# Residue replacements in a minibinder against a DUF7344 protein

The target was a DUF7344 domain-containing protein from Halobacteriales.

Target sequence: MRTETTDPATSSIDTAELSPTAIFDLLADDRRRYALHYLSRKVGAVPLGELAEQIAVHEGDPTRDRYDRILTGLYHNHLPKLSDSGVVRYDPERETVALRDEDEQLAPYLKLSVADDLQ

Starting binder sequence: SPLEEVIRHFAKFFKEAGREQAWKLMKIFFKNLSPEDLEYAEKELLKRAEPEDKEFIEEFFKSVR

In silico complex, binder last:
């Protein structure tokens, strides 16, 4: 890490401060918010299928059709959005996702919403 | 403080959000606060609110108490 010239996009993704609008956009979707809460309680990476299953259970409809729709939405919509914002790491080879907790930028928001989303 | 930061950010977002989305987000972040923190959040949001939004904010905090 001795490359002193950091391109602005890399800096913005890894350590940059998210705008209030960006944070609320990430947290406005119920499934994205639930995934972030679930990941915040885990040590290490979580299989994407596990996230989809947990969301389906949380929604009260753990059917195969619901699971498949959630999984598809996570893979094609939510995960790219979360990854591009720098809040999760996705490993496509293992198909796992982990919360990026280095700067704890989302911690205040997750702490304030934990009881509502998980209980 | 985390609560102060969320309030400040939400006040800015509130100006751009529709009433239904603002209500949803306020529930997400404020409904489970302690009574002391609820009072603080309401006061700080009302200080930043435009006149037409004050009744909406008061109604929200009444609904979660």
């Amino acid at each position: 890490m001795r490359t002193e010239t950091t391109d602005p996009a890399t800096s913005s993704i890894d350590t940059a401060e998210l705008s209030p609008t960006a944070i609320f956009d990430l947290l406005a979707d119920d499934r994205r918010r639930y995934a972030l809460h679930y990941l915040s309680r885990k040590v290490g990476a979580v299989p994407l299928g596990e996230l989809a299953e947990q969301i389906a259970v949380h929604e009260g409809d753990p059917t195969r059709d619901r699971y498949d729709r959630i999984l598809t939405g996570l893979y094609h919509n939510h995960l790219p959005k979360l990854s591009d914002s720098g809040v999760v790491r996705y490993d496509p080879e293992r198909e796992t996702v982990a919360l990026r907790d280095e700067d704890e930028q989302l911690a205040p928001y997750l702490k304030l919403s934990v009881a509502d989303d998980l209980q | 403080s985390p609560l102060e930061e969320v309030i400040r950010h939400f006040a800015k977002f509130f100006k751009e959000a529709g009433r239904e989305q603002a209500w949803k987000l306020m529930k997400i972040f404020f409904k489970n606060l302690s009574p002391e923190d609820l009072e603080y959040a309401e006061k700080e949001l009302l200080k930043r609110a435009e006149p037409e939004d004050k009744e909406f904010i008061e109604e929200f905090f009444k609904s979660v108490r």

All structures and outcomes described here were computed, and none was tested by experiment.

## Round 1: F29K

The replacement F29K made predicted binding far weaker than in the starting design, which remained the running best. From the binder's second helix, F29 had rested against target F24, L27, Y109 and L112. With lysine, the binder could not be placed reliably, probably because a charged group suited this hydrophobic patch so poorly.

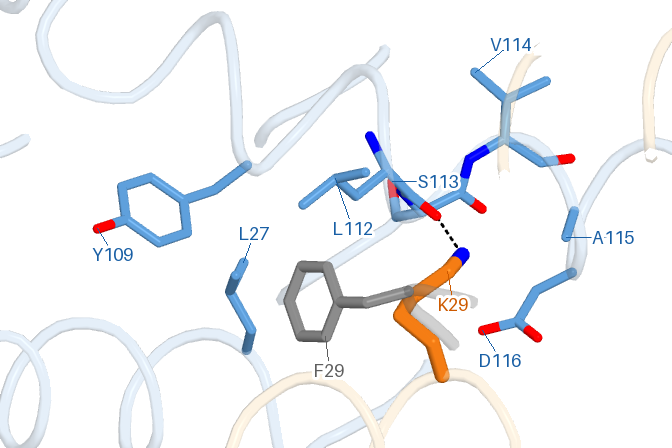
F29K is shown with the old side chain in gray, the new one in orange and target residues, including L27, Y109 and L112, in blue. Throughout, dashed lines are the polar contacts of just the one model drawn; a bond that most other predictions lack is treated as absent in the text.

## Round 2: K27Y

K27Y left predicted binding about the same and was not kept. Neither lysine nor tyrosine at this second-helix position made a lasting contact with the target, so the ring apparently had nothing to add.

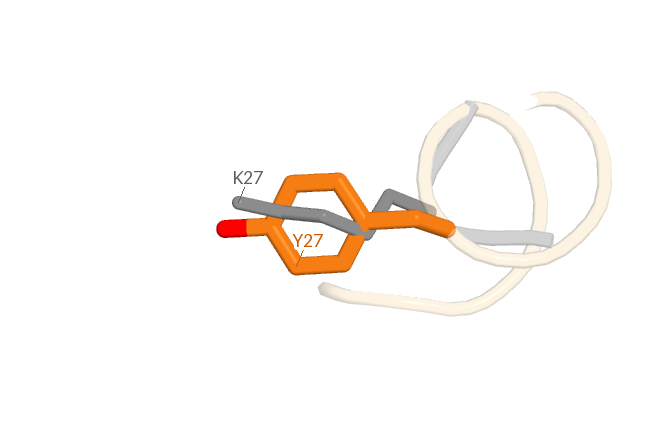
K27Y is shown with no target residue near enough to draw.

## Round 3: I28W

I28W was disfavored by the calculation and discarded. Binder I28, in the second helix, had lain against target R33, whereas the tryptophan variant had no well-defined binding position. The indole ring may have been too bulky for the site.

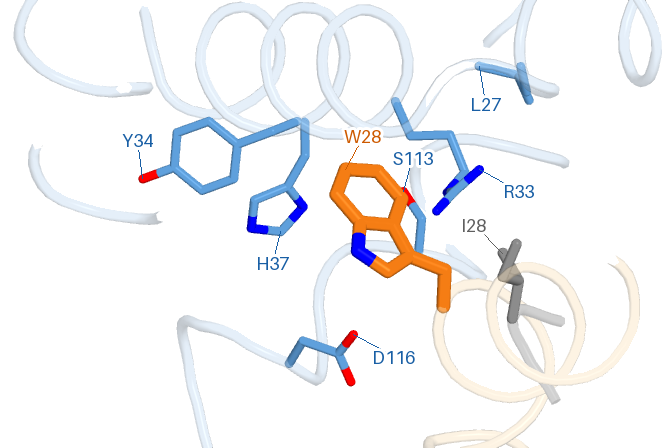
I28W is shown among target residues including L27, R33, Y34 and H37.

## Round 4: K31E

The calculation was indifferent to K31E, and lysine stayed. This binder loop position had no consistent target partner with either charge, which may explain why the reversal mattered little.

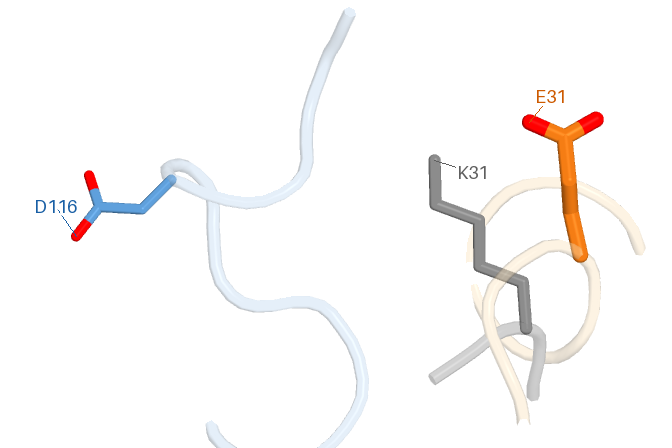
K31E appears with target D116.

## Round 5: L33P

L33P was expected to hurt binding and was rejected. Binder L33, in a loop, had only grazed target L112, yet proline left the binder's placement uncertain. Since so little contact was at stake, proline's restriction of the backbone was a plausible cause.

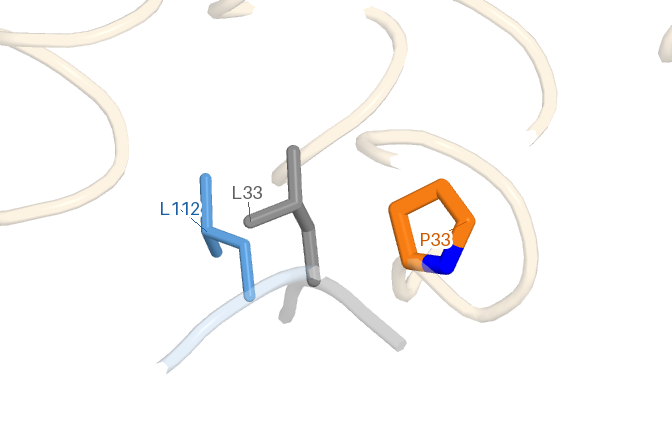
L33P is drawn with target L112.

## Round 6: K24D

K24D made little difference to predicted binding, so the starting design was still the running best. Binder K24, in the second helix, had donated a hydrogen bond to the backbone of target A28. Aspartate formed no persistent contact, suggesting that this bond was dispensable.

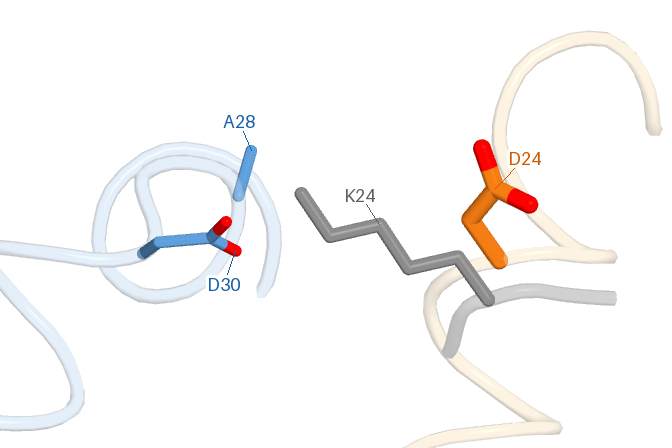
K24D is shown with target A28 and D30.

## Round 7: K27R

Predicted binding was stronger with K27R, which became the running best. Lysine had not engaged the target, while arginine brushed target V114. Elsewhere, binder V6 lost contact with target P108. Arginine offers a broader charged group than lysine, but these small contact changes did not explain the gain.

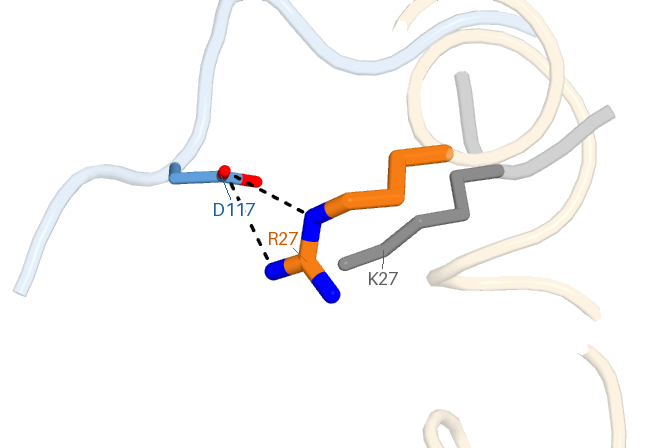
K27R appears with target D117.

## Round 8: K24R

Added to the K27R design, K24R was neutral in the calculation and was not retained. In this running best, binder K24 formed a salt bridge with target D30. Arginine preserved both the positive charge and the bridge, and seemed to do the same job.

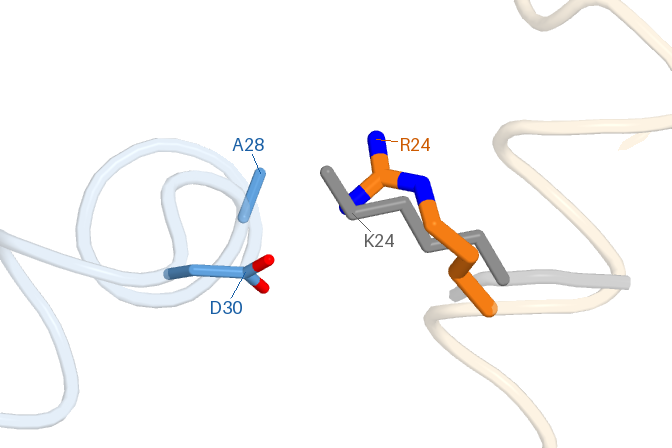
K24R is drawn with target A28 and D30.

## Round 9: E5I

The calculation favored E5I, making E5I/K27R the running best. Glutamate, in the binder's first helix, had made only glancing contact with target P20 and Y109. Isoleucine settled against target P108, whose nonpolar ring probably suited a hydrocarbon neighbor. Binder V6 also regained its contact with that proline, and binder F13 reached target T21.

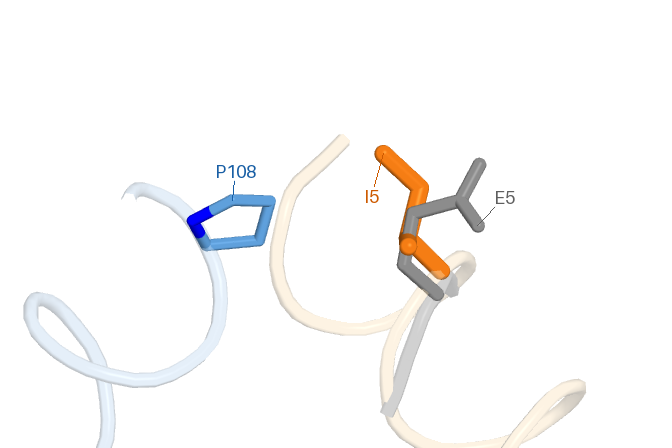
E5I is shown with target P108, with the old binder superimposed on the new pose.

## Round 10: I28V

With I28V, predicted binding was essentially unchanged, and isoleucine was retained. The smaller valine maintained the contact with target R33, consistent with a site suited to compact, branched side chains. A salt bridge also appeared between binder K31 and target D116, without evident net benefit.

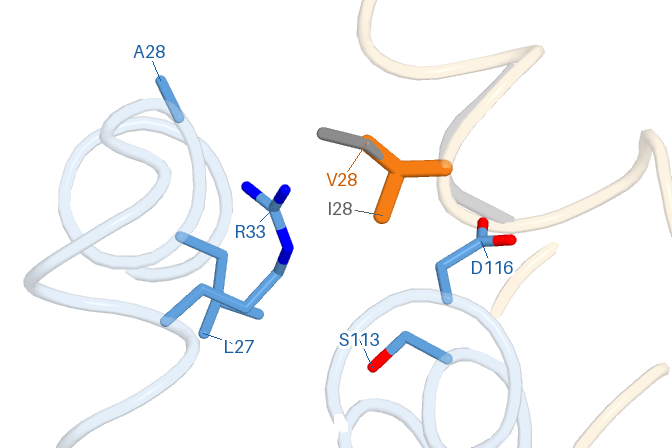
I28V is shown among target L27, A28, R33, S113 and D116.

## Round 11: P2K

P2K weakened predicted binding and was dropped. At the start of the binder's first helix, proline had contacted target P108 and K111, but lysine kept only the contact with P108. Repulsion between the new lysine and target K111 may have contributed.

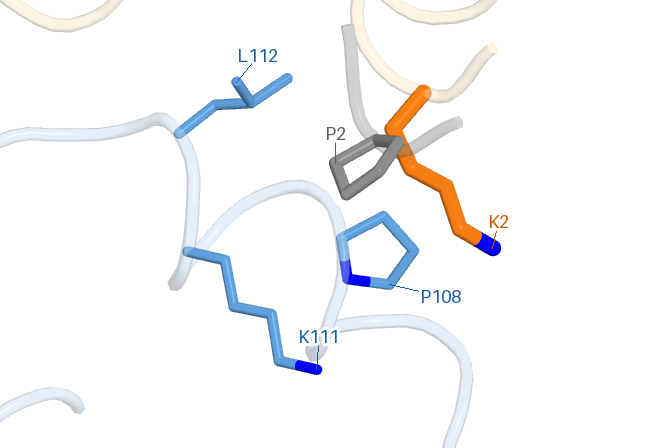
P2K appears with target P108, K111 and L112.

## Round 12: F29V

F29V was disfavored by the calculation, and the running best stood. Phenylalanine had spanned target F24, L27, Y109, L112 and S113, of which valine reached only Y109 and L112. The binder shifted, and its V6, F10 and F13 all lost target F24. New contacts formed from binder P2, F13 and K24 to target L112, P20 and F24, respectively, but evidently did not compensate. Although hydrophobic, valine was probably too small to fill the site.

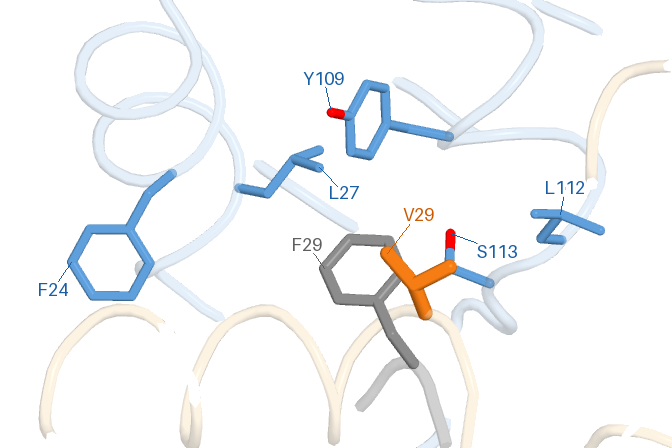
F29V is shown with target F24, L27, Y109, L112 and S113.

## Round 13: F10Q

Predicted binding was far weaker after F10Q, which was rejected. Both side chains met target F24 from the first helix, but with glutamine, binder P2 lost target K111 and binder V6 lost target P108. A polar amide was probably a poor substitute for an aromatic ring against the target's phenylalanine.

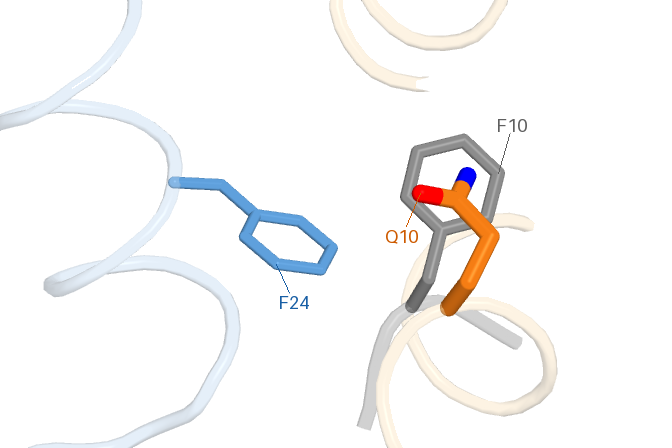
F10Q is drawn with target F24.

## Round 14: H9Y

H9Y was expected to hurt binding severely and was not kept. Histidine, in the first helix, had nestled against target P20 and Y109 and hydrogen-bonded to the latter. Tyrosine lay against target F24 instead, while binder P2, V6 and F10 lost target K111, P108 and F24, respectively. The longer side chain apparently could not fit where histidine had, and disturbed its neighbors.

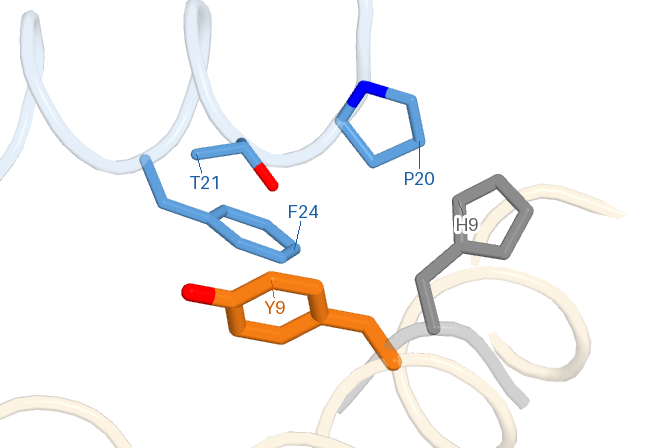
H9Y is shown with target P20, T21 and F24, with the old binder overlaid on the new pose.

## Round 15: F10Y

F10Y left predicted binding much as it was, so phenylalanine stayed. Tyrosine preserved the contact with target F24. Taken with F10Q, this suggested that the position tolerated a polar group provided the aromatic ring remained.

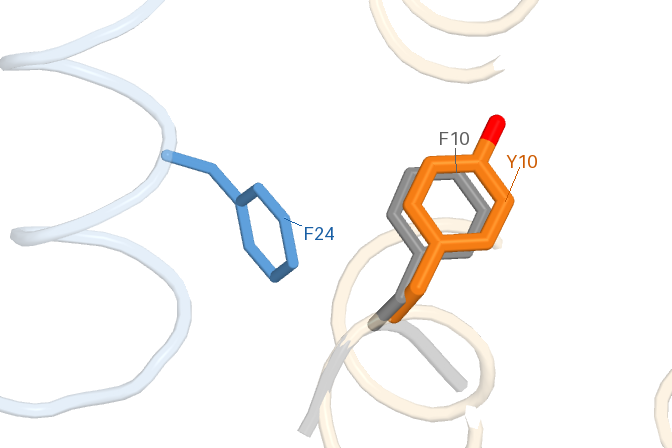
F10Y appears with target F24.

## Round 16: F13Y

F13Y was expected to help binding and joined E5I/K27R in the running best. The ring, in the first helix, still lay against target T21 and F24, and tyrosine added a hydrogen bond to target D25. Binder H9 also gained contact with target F24, while binder P2 lost target K111. The likely benefit was a hydroxyl that reached a polar partner without sacrificing the ring's packing.

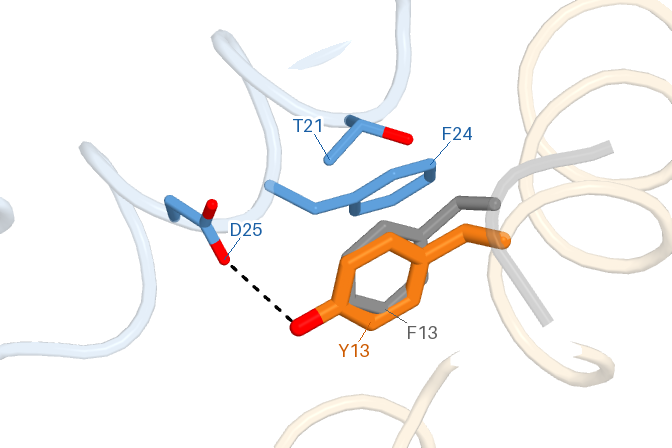
F13Y is shown with target T21, F24 and D25.

## Round 17: P2A

P2A was neither favored nor disfavored by the calculation and was not adopted. Alanine kept proline's contact with target P108 and also met target L112. Compared with P2K, this pointed to a preference for a small, uncharged residue.

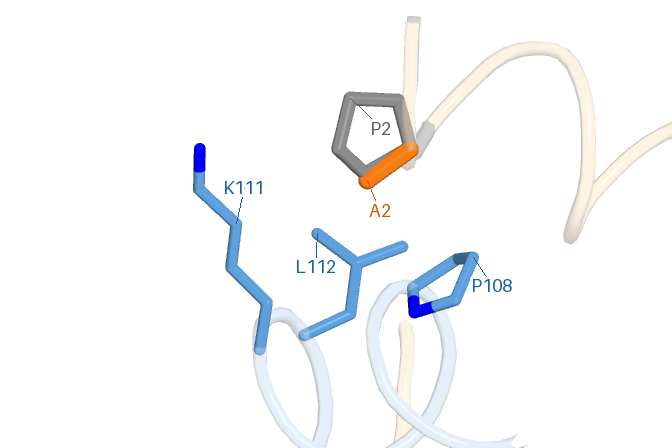
P2A is drawn with target P108, K111 and L112.

## Round 18: G18S

The calculation strongly disfavored G18S, and glycine was retained. Neither residue made a stable target contact from this binder loop, and binder I5 even gained one with target Y109, so the contacts did not account for the loss. The turn between the helices may have needed backbone angles that glycine adopts more easily.

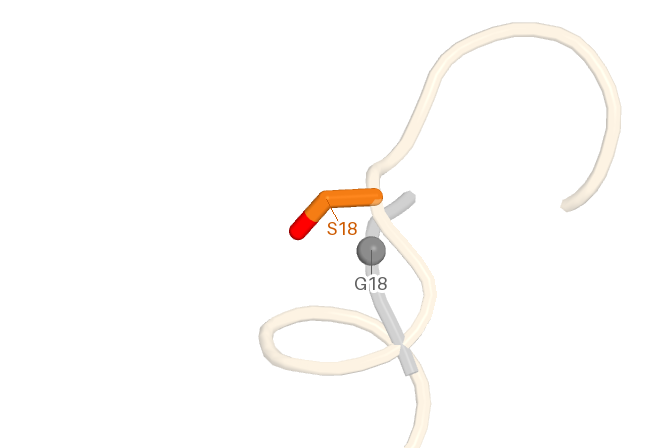
G18S is shown without target residues, as none was close enough to draw.

## Round 19: Q21T

Q21T gave much weaker predicted binding and was discarded. Glutamine, in the second helix, had lightly touched target D25 and A28, whereas threonine held no contact. That small loss hardly explained so large an effect, and the poorer helix-forming tendency of β-branched threonine may have contributed.

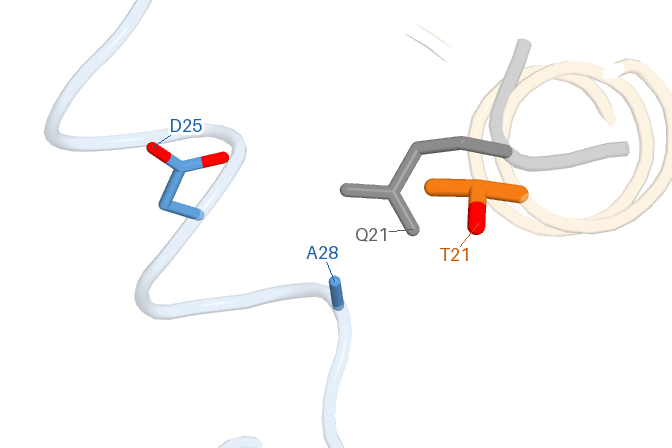
Q21T appears with target D25 and A28.

## The final design: E5I/F13Y/K27R

The best design overall carried E5I/F13Y/K27R. Its predicted binding was far stronger than that of the starting design, and its interface was modelled with confidence.

Final binder sequence: SPLEIVIRHFAKYFKEAGREQAWKLMRIFFKNLSPEDLEYAEKELLKRAEPEDKEFIEEFFKSVR

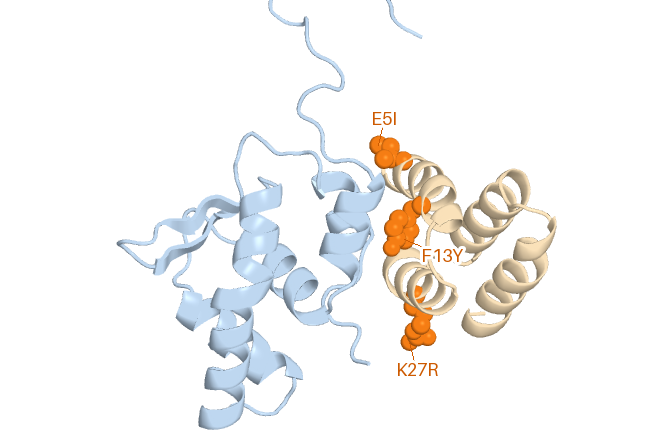
The whole final complex is shown with the target in pale blue, the binder in pale orange and the E5I/F13Y/K27R side chains as orange spheres.

## What the predictions favored for this target

The predictions favored a largely hydrophobic binder face covering target F24, L27, P108, Y109 and L112. In the binder's first helix, P2, L3, I5 and V6 supplied nonpolar contacts around target P108 and L112. Proline or alanine suited position 2, and isoleucine was preferred to glutamate at position 5. Binder position 10 called for an aromatic ring against target F24, while binder H9 and Y13 combined packing with hydrogen bonds to target Y109 and D25, respectively.

In the second helix, binder L25 covered target F24 and A28, though no alternative was tried. Isoleucine or valine suited binder position 28, beside target R33, and the large hydrophobic ring of phenylalanine suited position 29. Arginine was preferred at binder position 27 for reasons that remained unclear, whereas positions 24 and 31 tolerated charge reversal in the starting design.

The binder changes to avoid, according to the calculation, were a charged or small side chain at 29, a polar amide at 10, extra bulk at 9 or 28, and lysine at 2. The predictions also favored keeping binder G18, Q21 and L33, where replacements were costly even though these residues had little or no contact with the target.